Biochemist: The site on this target, the DRBM domain of ribonuclease 3 from Caldanaerobacter subterraneus subsp. tengcongensis, mixes greasy side chains with charged ones and exposed backbone. How does an antibody Fv cover the nonpolar surface while satisfying the polar groups?

The target is: DYKTRLQEVVQSMEVGKITYELVEEIGPDHNKTFVTQVKIGDVVLGIGQGKSKKESEQAAAMEALSKLGI

The starting Fv is: VH: EVQLVESGGGLVQPGRSLRLSCTASGFNFDIFNMSWVRQAPGKGLEWVAEIKTELMNYHTEYAESVKGRFTISRDDSKSIVYLQMNSLRTEDTALYYCTRINFSINSIDSDISYYMGVWGKGTTVTVSS VL: DIQMTQSPSSVSASVGDRVTITCRASQSIGSNLNWYQQKPGKAPKLLIYAASSLQSGVPSRFSGSGSGTDFTLTISSLQPEDFASYFCQQNYDDPWTFGGGTKVEME

Predicted starting complex, target first:
């Protein structure tokens, strides 16, 4: 679970607060793609997409972990 | 309490091998990159090796001075990082520190900064005839 | 490998003095430079990351400056607990490398 992993890493290092923000919804109402970004403090570390808000948040967290090299 | 405890140091002859261990506690070991840094008596610090997490395919890096002779590895189930040191030389004599790689994020330029944020007390390796 | 040249190798100073330590990289590293403090018999401790960012809990008398190849650590008013060795370290490229260290000792 990438969201949980990112939470644990951030808590260990006092680097700021994690926030997830929905930044875009793409497509028709019955088949939307959600685009979410994850921030630590004021810094965007990941952007992800999914067919649900939860999936897009997991994708954003995965990108953030990759950028952190963790 | 976050701790790293090194062991396995000792006196060995040149050309011999030694395996160092570093036991981690007080944090989720699996999610952190780990490294070894050494300090020869009365000298400065020298980075030796790094090993990344399982998500990063346990990628390793080595200082040129030890490449081909030393191997860093980790056992996530036991929260231990190892340094296998082969073909030891007198120049390898040092206090060997185990470190956890931490990061900070610069809010101004959004860069990620890495540093050795947690250190053990070290284990001494003496290589002499 | 990126060579880090640190000067001076030692400095004698008194409490209250301003102490300046320099570090030069063999190639541009941007702001990818850390400063560590090491007291006798202890492991190093991070003071400054990203050339100028003060780590949480580090007194404001410590400051870092520079980018590219030339970097400076300054202690504005030396305190008794600041007598220690100081090391710069680049994290721009593998392998990460340290400067040779600067010992700040009581005059």
């Amino acid at each position: 679970d990438y969201k949980t992993r990112l939470q644990e890493v951030v808590q260990s290092m006092e680097v700021g607060k994690i926030t997830y923000e929905l930044v875009e919804e793409i497509g028709p109402d019955h088949n939307k793609t959600f685009v979410t970004q994850v921030k630590i403090g004021d810094v965007v570390l990941g952007i992800g997409q999914g067919k649900s808000k939860k999936e897009s948040e997991q994708a954003a967290a995965m990108e953030a972990l990759s950028k952190l090299g963790i | 309490e976050v701790q790293l405890v090194e062991s396995g140091g000792g006196l060995v002859q040149p050309g011999r091998s030694l395996r160092l261990s570093c036991t981690a506690s007080g944090f989720n070991f699996d999610i952190f990159n780990m490294s070894w840094v050494r300090q020869a008596p009365g000298k400065g610090l020298e980075w030796v090796a790094e090993i990344k997490t399982e998500l990063m395919n346990y990628h390793t890096e080595y200082a040129e001075s030890v490449k081909g002779r030393f191997t860093i590895s980790r056992d996530d189930s036991k929260s231990i990082v190892y340094l296998q040191m082969n073909s030891l030389r007198t120049e390898d004599t040092a206090l060997y520190y185990c470190t956890r790689i931490n990061f900070s994020i610069n809010s101004i330029d959004s860069d990620i900064s890495y540093y050795m944020g947690v250190w053990g007390k070290g284990t001494t390796v003496t290589v002499s005839s | 490998d990126i060579q880090m040249t640190q000067s001076p190798s030692s400095v004698s100073a008194s409490v209250g003095d301003r102490v300046t330590i320099t570090c030069r990289a063999s190639q541009s590293i941007g702001s990818n430079l850390n400063w560590y403090q090491q007291k006798p018999g202890k492991a190093p401790k991070l003071l400054i990351y990203a050339a100028s960012s003060l780590q949480s809990g580090v007194p404001s008398r410590f400051s870092g400056s520079g980018s590219g190849t030339d970097f400076t650590l300054t202690i504005s008013s030396l305190q008794p607990e600041d007598f220690a060795s100081y090391f710069c370290q680049q994290n721009y490229d593998d392998p990460w490398t340290f400067g040779g260290g600067t010992k700040v000792e009581m005059e």

Structural biologist: Every structure and effect here is a model's prediction, with no binding measurements behind it. Numbering is sequential along each chain rather than following an antibody scheme. The starting contacts come from VH, with none from VL. CDR-H1 lies along the target helix bearing Arg5, Glu8 and Met13, CDR-H2 meets Arg5 and the terminal Ile70, and CDR-H3 covers a nonpolar patch including Val15, Val43 and Leu68.

Biochemist: What happens with VH F103M and Y114F together?

Structural biologist: The variant is predicted to bind worse. VH Phe103 rests against target Val9, Met13, Val15 and Leu68; methionine reaches Ile70 but loses both valines. VH Tyr114 hydrogen-bonds to the backbone of target Lys67 and Leu68, which phenylalanine, lacking the hydroxyl, cannot do. Either mutation could be responsible.

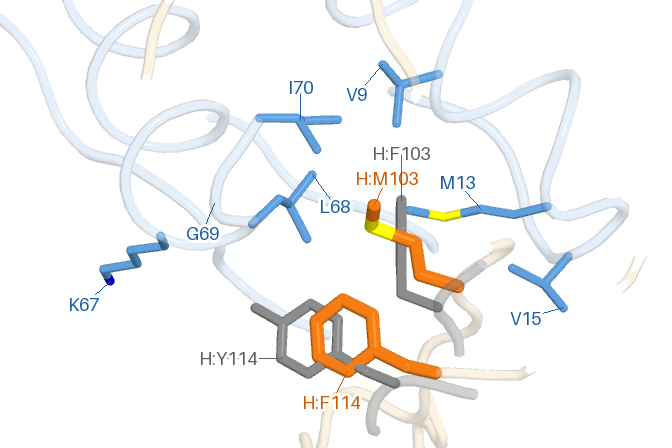
VH F103M and Y114F, old side chains gray and new ones orange, with target residues including Met13 and Leu68 in blue. The close-ups each come from a single predicted structure, whose polar contacts are dashed; some don't hold up in repeat predictions, and the text doesn't count them.

Biochemist: And VH F32I with I105R?

Structural biologist: Predicted affinity is far lower. In the parent, VH Phe32 contacts target Ser12 and Met13, and VH Ile105 contacts target Ile40 and Val43. A charge on that greasy surface may be costly, but the model cannot place this variant reliably, and neither mutation is isolated.

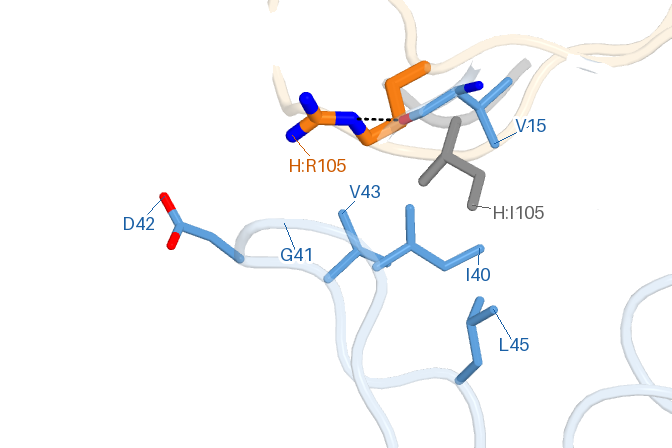
VH I105R with target Val15, Ile40 and Val43.

Biochemist: What about VH F32L alone?

Structural biologist: That is computed to be favorable, and it becomes the parent. Leucine keeps the contact with target Met13 and gives up Ser12. Perhaps it fits beside the helix more easily than a rigid ring, though no new contact explains the gain.

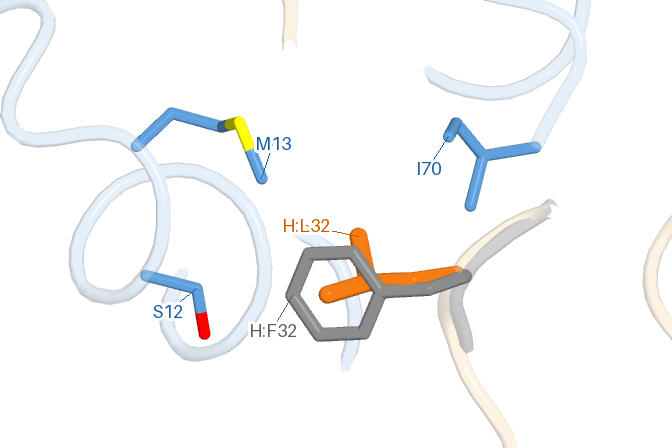
VH F32L with target Ser12, Met13 and Ile70.

Biochemist: How does VH D30Y with Y114H compare?

Structural biologist: Predicted affinity is about the same, so the parent stays. VH Asp30 only grazes target Arg5, whereas tyrosine lies against it and hydrogen-bonds to Glu8, although VH Asn28 loses its own bond to that glutamate. VH His114 keeps the backbone bond to target Leu68 but loses the packing. Gains and losses may cancel.

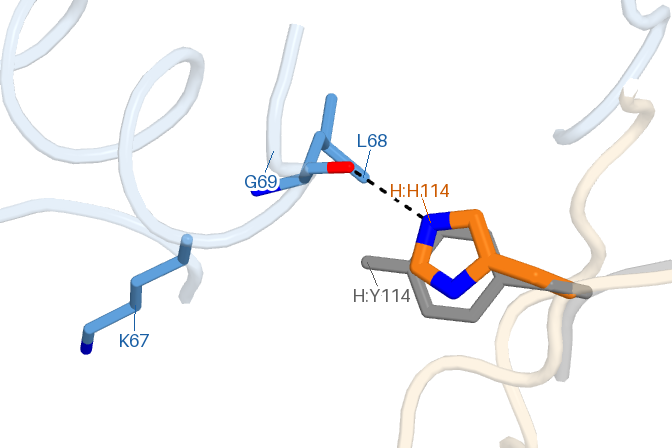
VH Y114H with target Lys67, Leu68 and Gly69.

Biochemist: And VH F29Y with S107E?

Structural biologist: The pair is computed to be neutral and is left behind. Neither ring at VH position 29 makes a lasting target contact. VH Glu107 contacts target Val43 more fully than serine does, but approaches target Asp42, where repulsion may offset the packing.

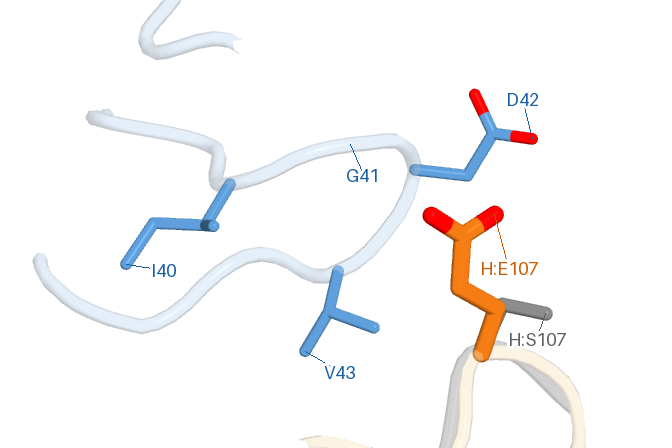
VH S107E with target Asp42 and Val43.

Biochemist: What does VH T53E do?

Structural biologist: The variant is less likely to bind, by the model. Threonine's hydrogen bond to target Arg5 becomes a salt bridge, and contact with target Ile70 remains, so the contacts don't explain the loss. Possibly stripping water from the carboxylate costs more than the bridge returns.

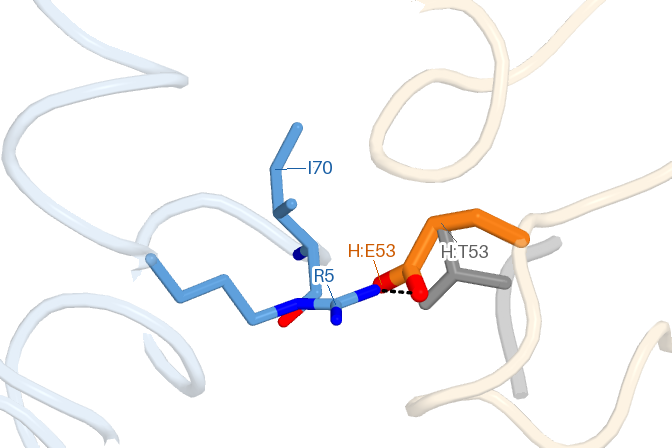
VH T53E with target Arg5 and Ile70.

Biochemist: And VH S104V?

Structural biologist: Predicted binding is essentially unchanged, and serine stays. Both side chains merely brush target Val15, so the added nonpolar surface probably finds little to cover.

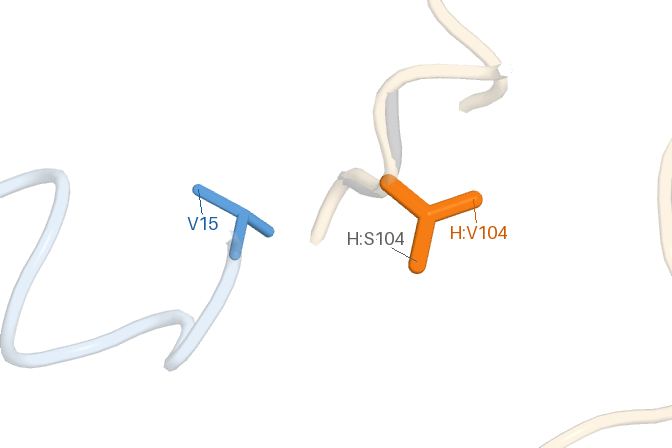
VH S104V with target Val15.

Biochemist: What if VH D30Y comes with N102G?

Structural biologist: This variant is predicted to bind better, and both mutations carry forward. VH Tyr30 again lies against target Arg5 and bonds to Glu8. Glycine gives up most of VH Asn102's contact with target Met13, while target Leu68 gains packing from VH Ile105 and loses it from VH Tyr114. Glycine may let CDR-H3 settle differently, but the credit belongs to the pair.

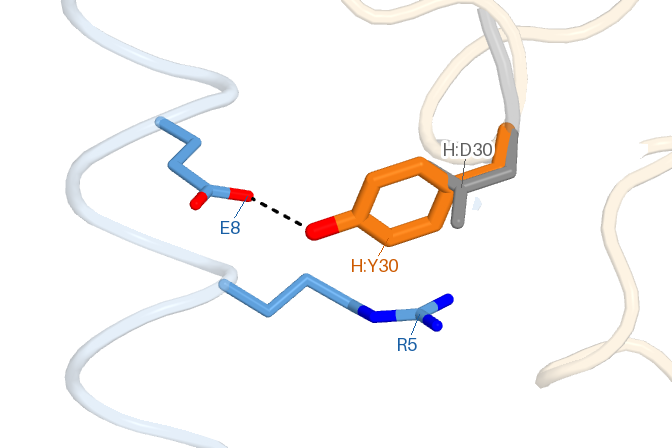
VH D30Y with target Arg5 and Glu8.

Biochemist: How about VH G117N?

Structural biologist: It is computed to be unfavorable. Glycine has no consistent target contact, and asparagine only skims target Met13. The cause may lie in loop shape, since the contacts show none.

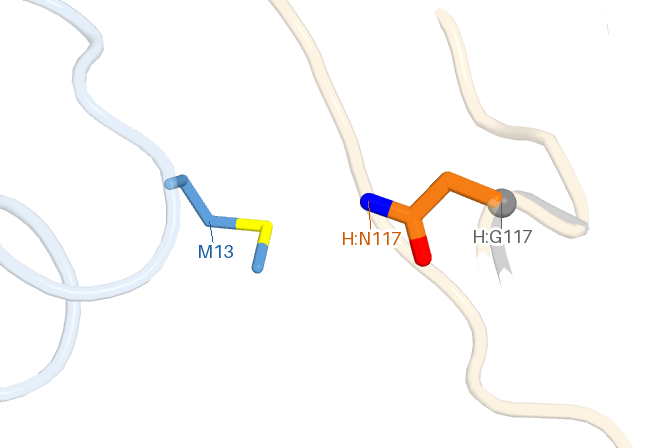
VH G117N with target Met13.

Biochemist: And VH R100V?

Structural biologist: Predicted affinity is lower. Arginine makes a glancing contact with target Met13 that valine lacks, too small a difference to explain the result.

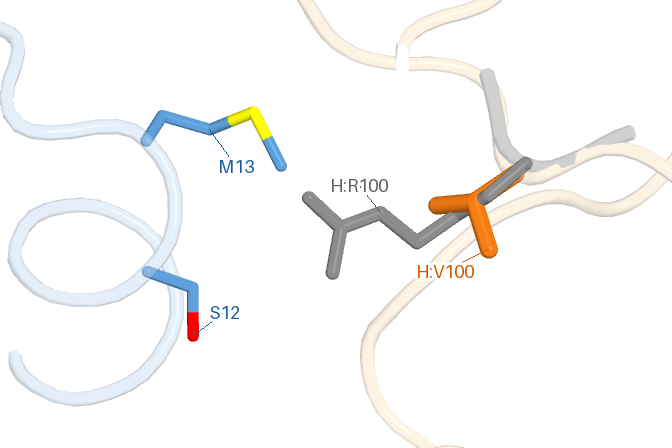
VH R100V with target Ser12 and Met13.

Biochemist: What comes of VH E54D with S110G?

Structural biologist: The variant is more likely to bind, by the model, and becomes the parent. VH Glu54 hardly meets target Arg5, but the shorter aspartate forms a salt bridge with it. VH Ile31 also regains contact with that arginine, while VH Leu55 loses target Ile70. VH position 110 stays at the fringe of target Val43. A better-placed charge is a plausible reason, though the glycine may contribute.

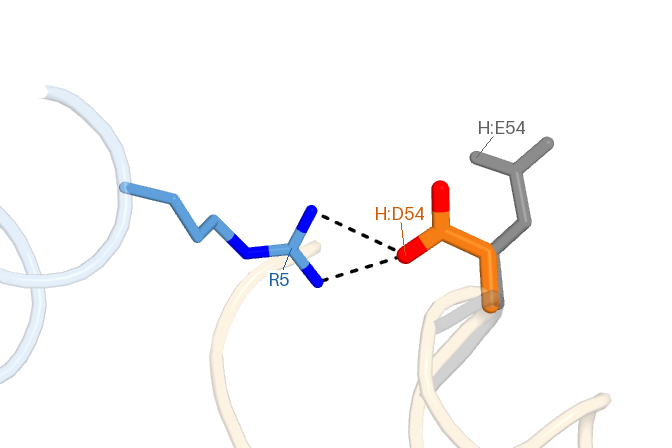
VH E54D with target Arg5.

Biochemist: And VH Y114H by itself?

Structural biologist: It is predicted to bind about as well, so tyrosine stays. Both rings hydrogen-bond to the backbone of target Leu68, suggesting that either donor serves. Elsewhere, VH Lys52 gains a backbone bond to target Gly69 and VH Ile112 reaches target Lys67, while VH Phe103 loses target Ile70.

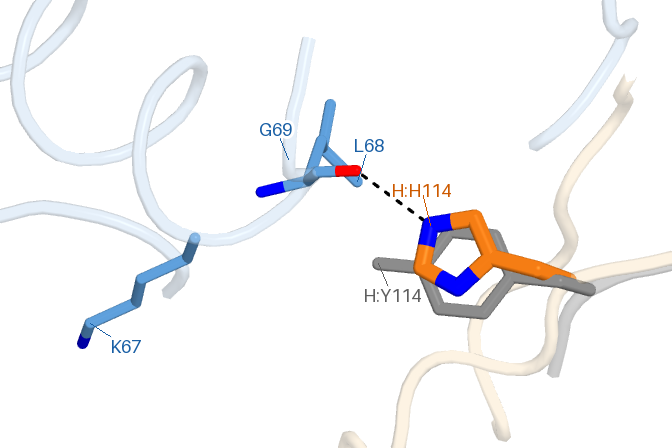
VH Y114H with target Lys67, Leu68 and Gly69.

Biochemist: What about VH M56I with G102R?

Structural biologist: That variant is predicted to bind worse. VH Met56 covers target Gly69 and Ile70, and isoleucine keeps only Ile70. VH Arg102 adds packing against target Met13 and bonds to the backbone of Ser12 and Met13. Those extra contacts bring no net benefit, and either mutation could carry the cost.

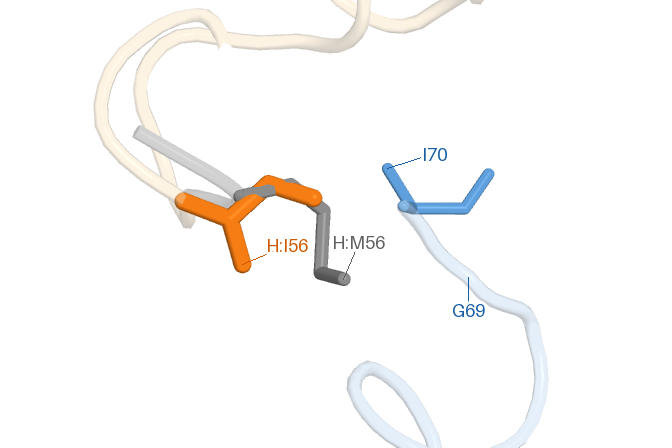
VH M56I with target Gly69 and Ile70.

Biochemist: And VH M56K with Y114H?

Structural biologist: Computed affinity holds level, and the parent is kept. Lysine covers target Gly69 and Ile70 as methionine does, probably with its long hydrocarbon stem. Histidine again preserves the backbone bond to target Leu68.

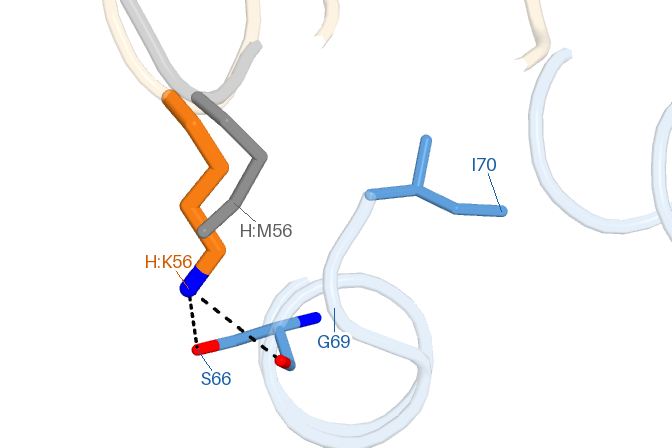
VH M56K with target Ser66, Gly69 and Ile70.

Biochemist: How does VH M56L with I112F fare?

Structural biologist: The pair is computed to be unfavorable. Leucine retains target Gly69 and Ile70. VH Ile112 contacts target Leu68, and phenylalanine adds Leu45 and Lys67, but VH Ile105 loses target Val15. The ring may displace the loop, or branching may not suit VH position 56.

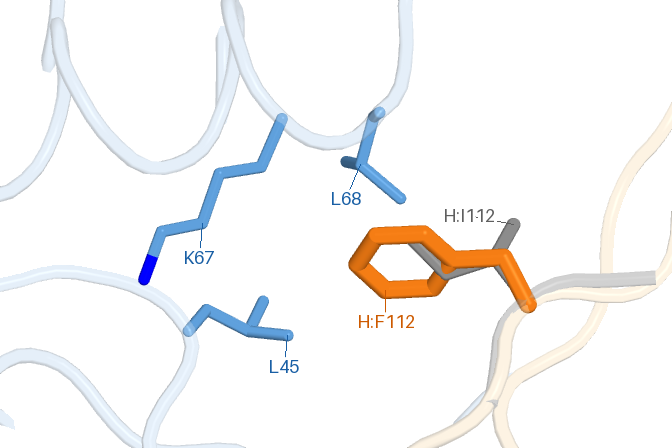
VH I112F with target Leu45, Lys67 and Leu68.

Biochemist: And VH Y30W?

Structural biologist: Predicted affinity is about the same, so tyrosine remains. Tryptophan still lies against target Arg5 but loses the bond to Glu8, while VH Leu55 recovers target Ile70. That bond appears dispensable, or else is compensated.

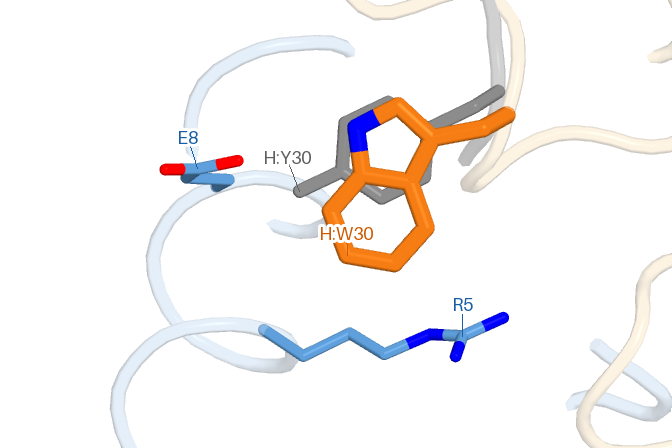
VH Y30W with target Arg5 and Glu8.

Biochemist: What about VH L32V with R100I?

Structural biologist: The variant is about as likely to bind, by the model, and is not carried forward. The shorter valine retains little of leucine's contact with target Met13, and isoleucine loses arginine's faint one. The contacts don't explain why this pair is tolerated when VH R100V is not.

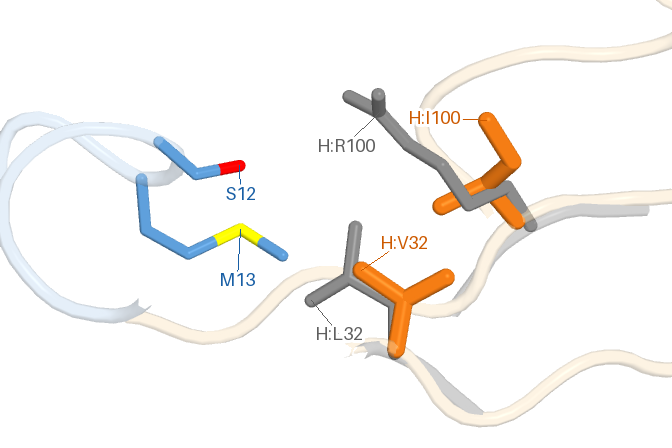
VH L32V and R100I with target Ser12 and Met13.

Biochemist: Which design comes out best overall?

Structural biologist: The one carrying VH D30Y, F32L, E54D, N102G and S110G, with VL unchanged. It is predicted to bind far better than the start, and the model is confident of its interface.

Its sequence is: VH: EVQLVESGGGLVQPGRSLRLSCTASGFNFYILNMSWVRQAPGKGLEWVAEIKTDLMNYHTEYAESVKGRFTISRDDSKSIVYLQMNSLRTEDTALYYCTRIGFSINSIDGDISYYMGVWGKGTTVTVSS VL: DIQMTQSPSSVSASVGDRVTITCRASQSIGSNLNWYQQKPGKAPKLLIYAASSLQSGVPSRFSGSGSGTDFTLTISSLQPEDFASYFCQQNYDDPWTFGGGTKVEME

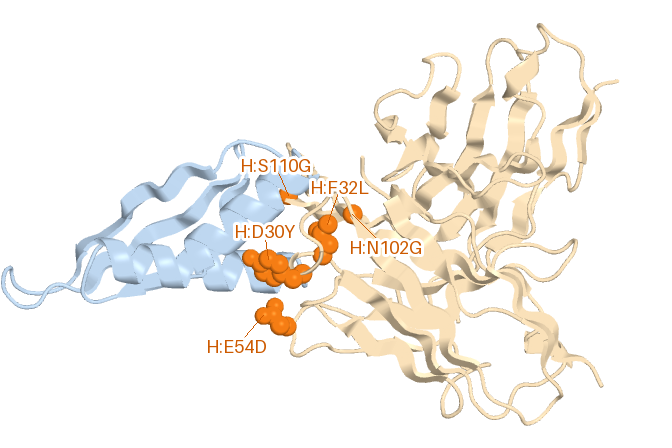
The final complex, target pale blue and binder pale orange, with side chains that differ from the start as orange spheres.

Biochemist: So what does this target want from a binder?

Structural biologist: The predictions favor a nonpolar center with precisely placed polar groups around it. VH Leu32, Phe103, Ile105 and Ile112 together cover target Val9, Met13, Val15, Ile40, Val43 and Leu68. Target Arg5 is surrounded by an aromatic ring at VH position 30, nonpolar VH Ile31 and Leu55, and the short polar VH Thr53 and Asp54, while VH Asn28 bonds to target Glu8. At the target's C-terminal end, the favored designs offer backbone hydrogen bonds from VH Asn33 and a tyrosine or histidine at VH position 114, plus a long, unbranched side chain at VH position 56.

The predictions argue against VH T53E, R100V and G117N individually. With less certainty, because they come only in pairs, they also disfavor arginine at VH position 102 or 105, losing the ring at 103 or the donor at 114, branching at 56 and extra bulk at 112. An added contact, even a salt bridge, does not by itself mean higher predicted affinity here.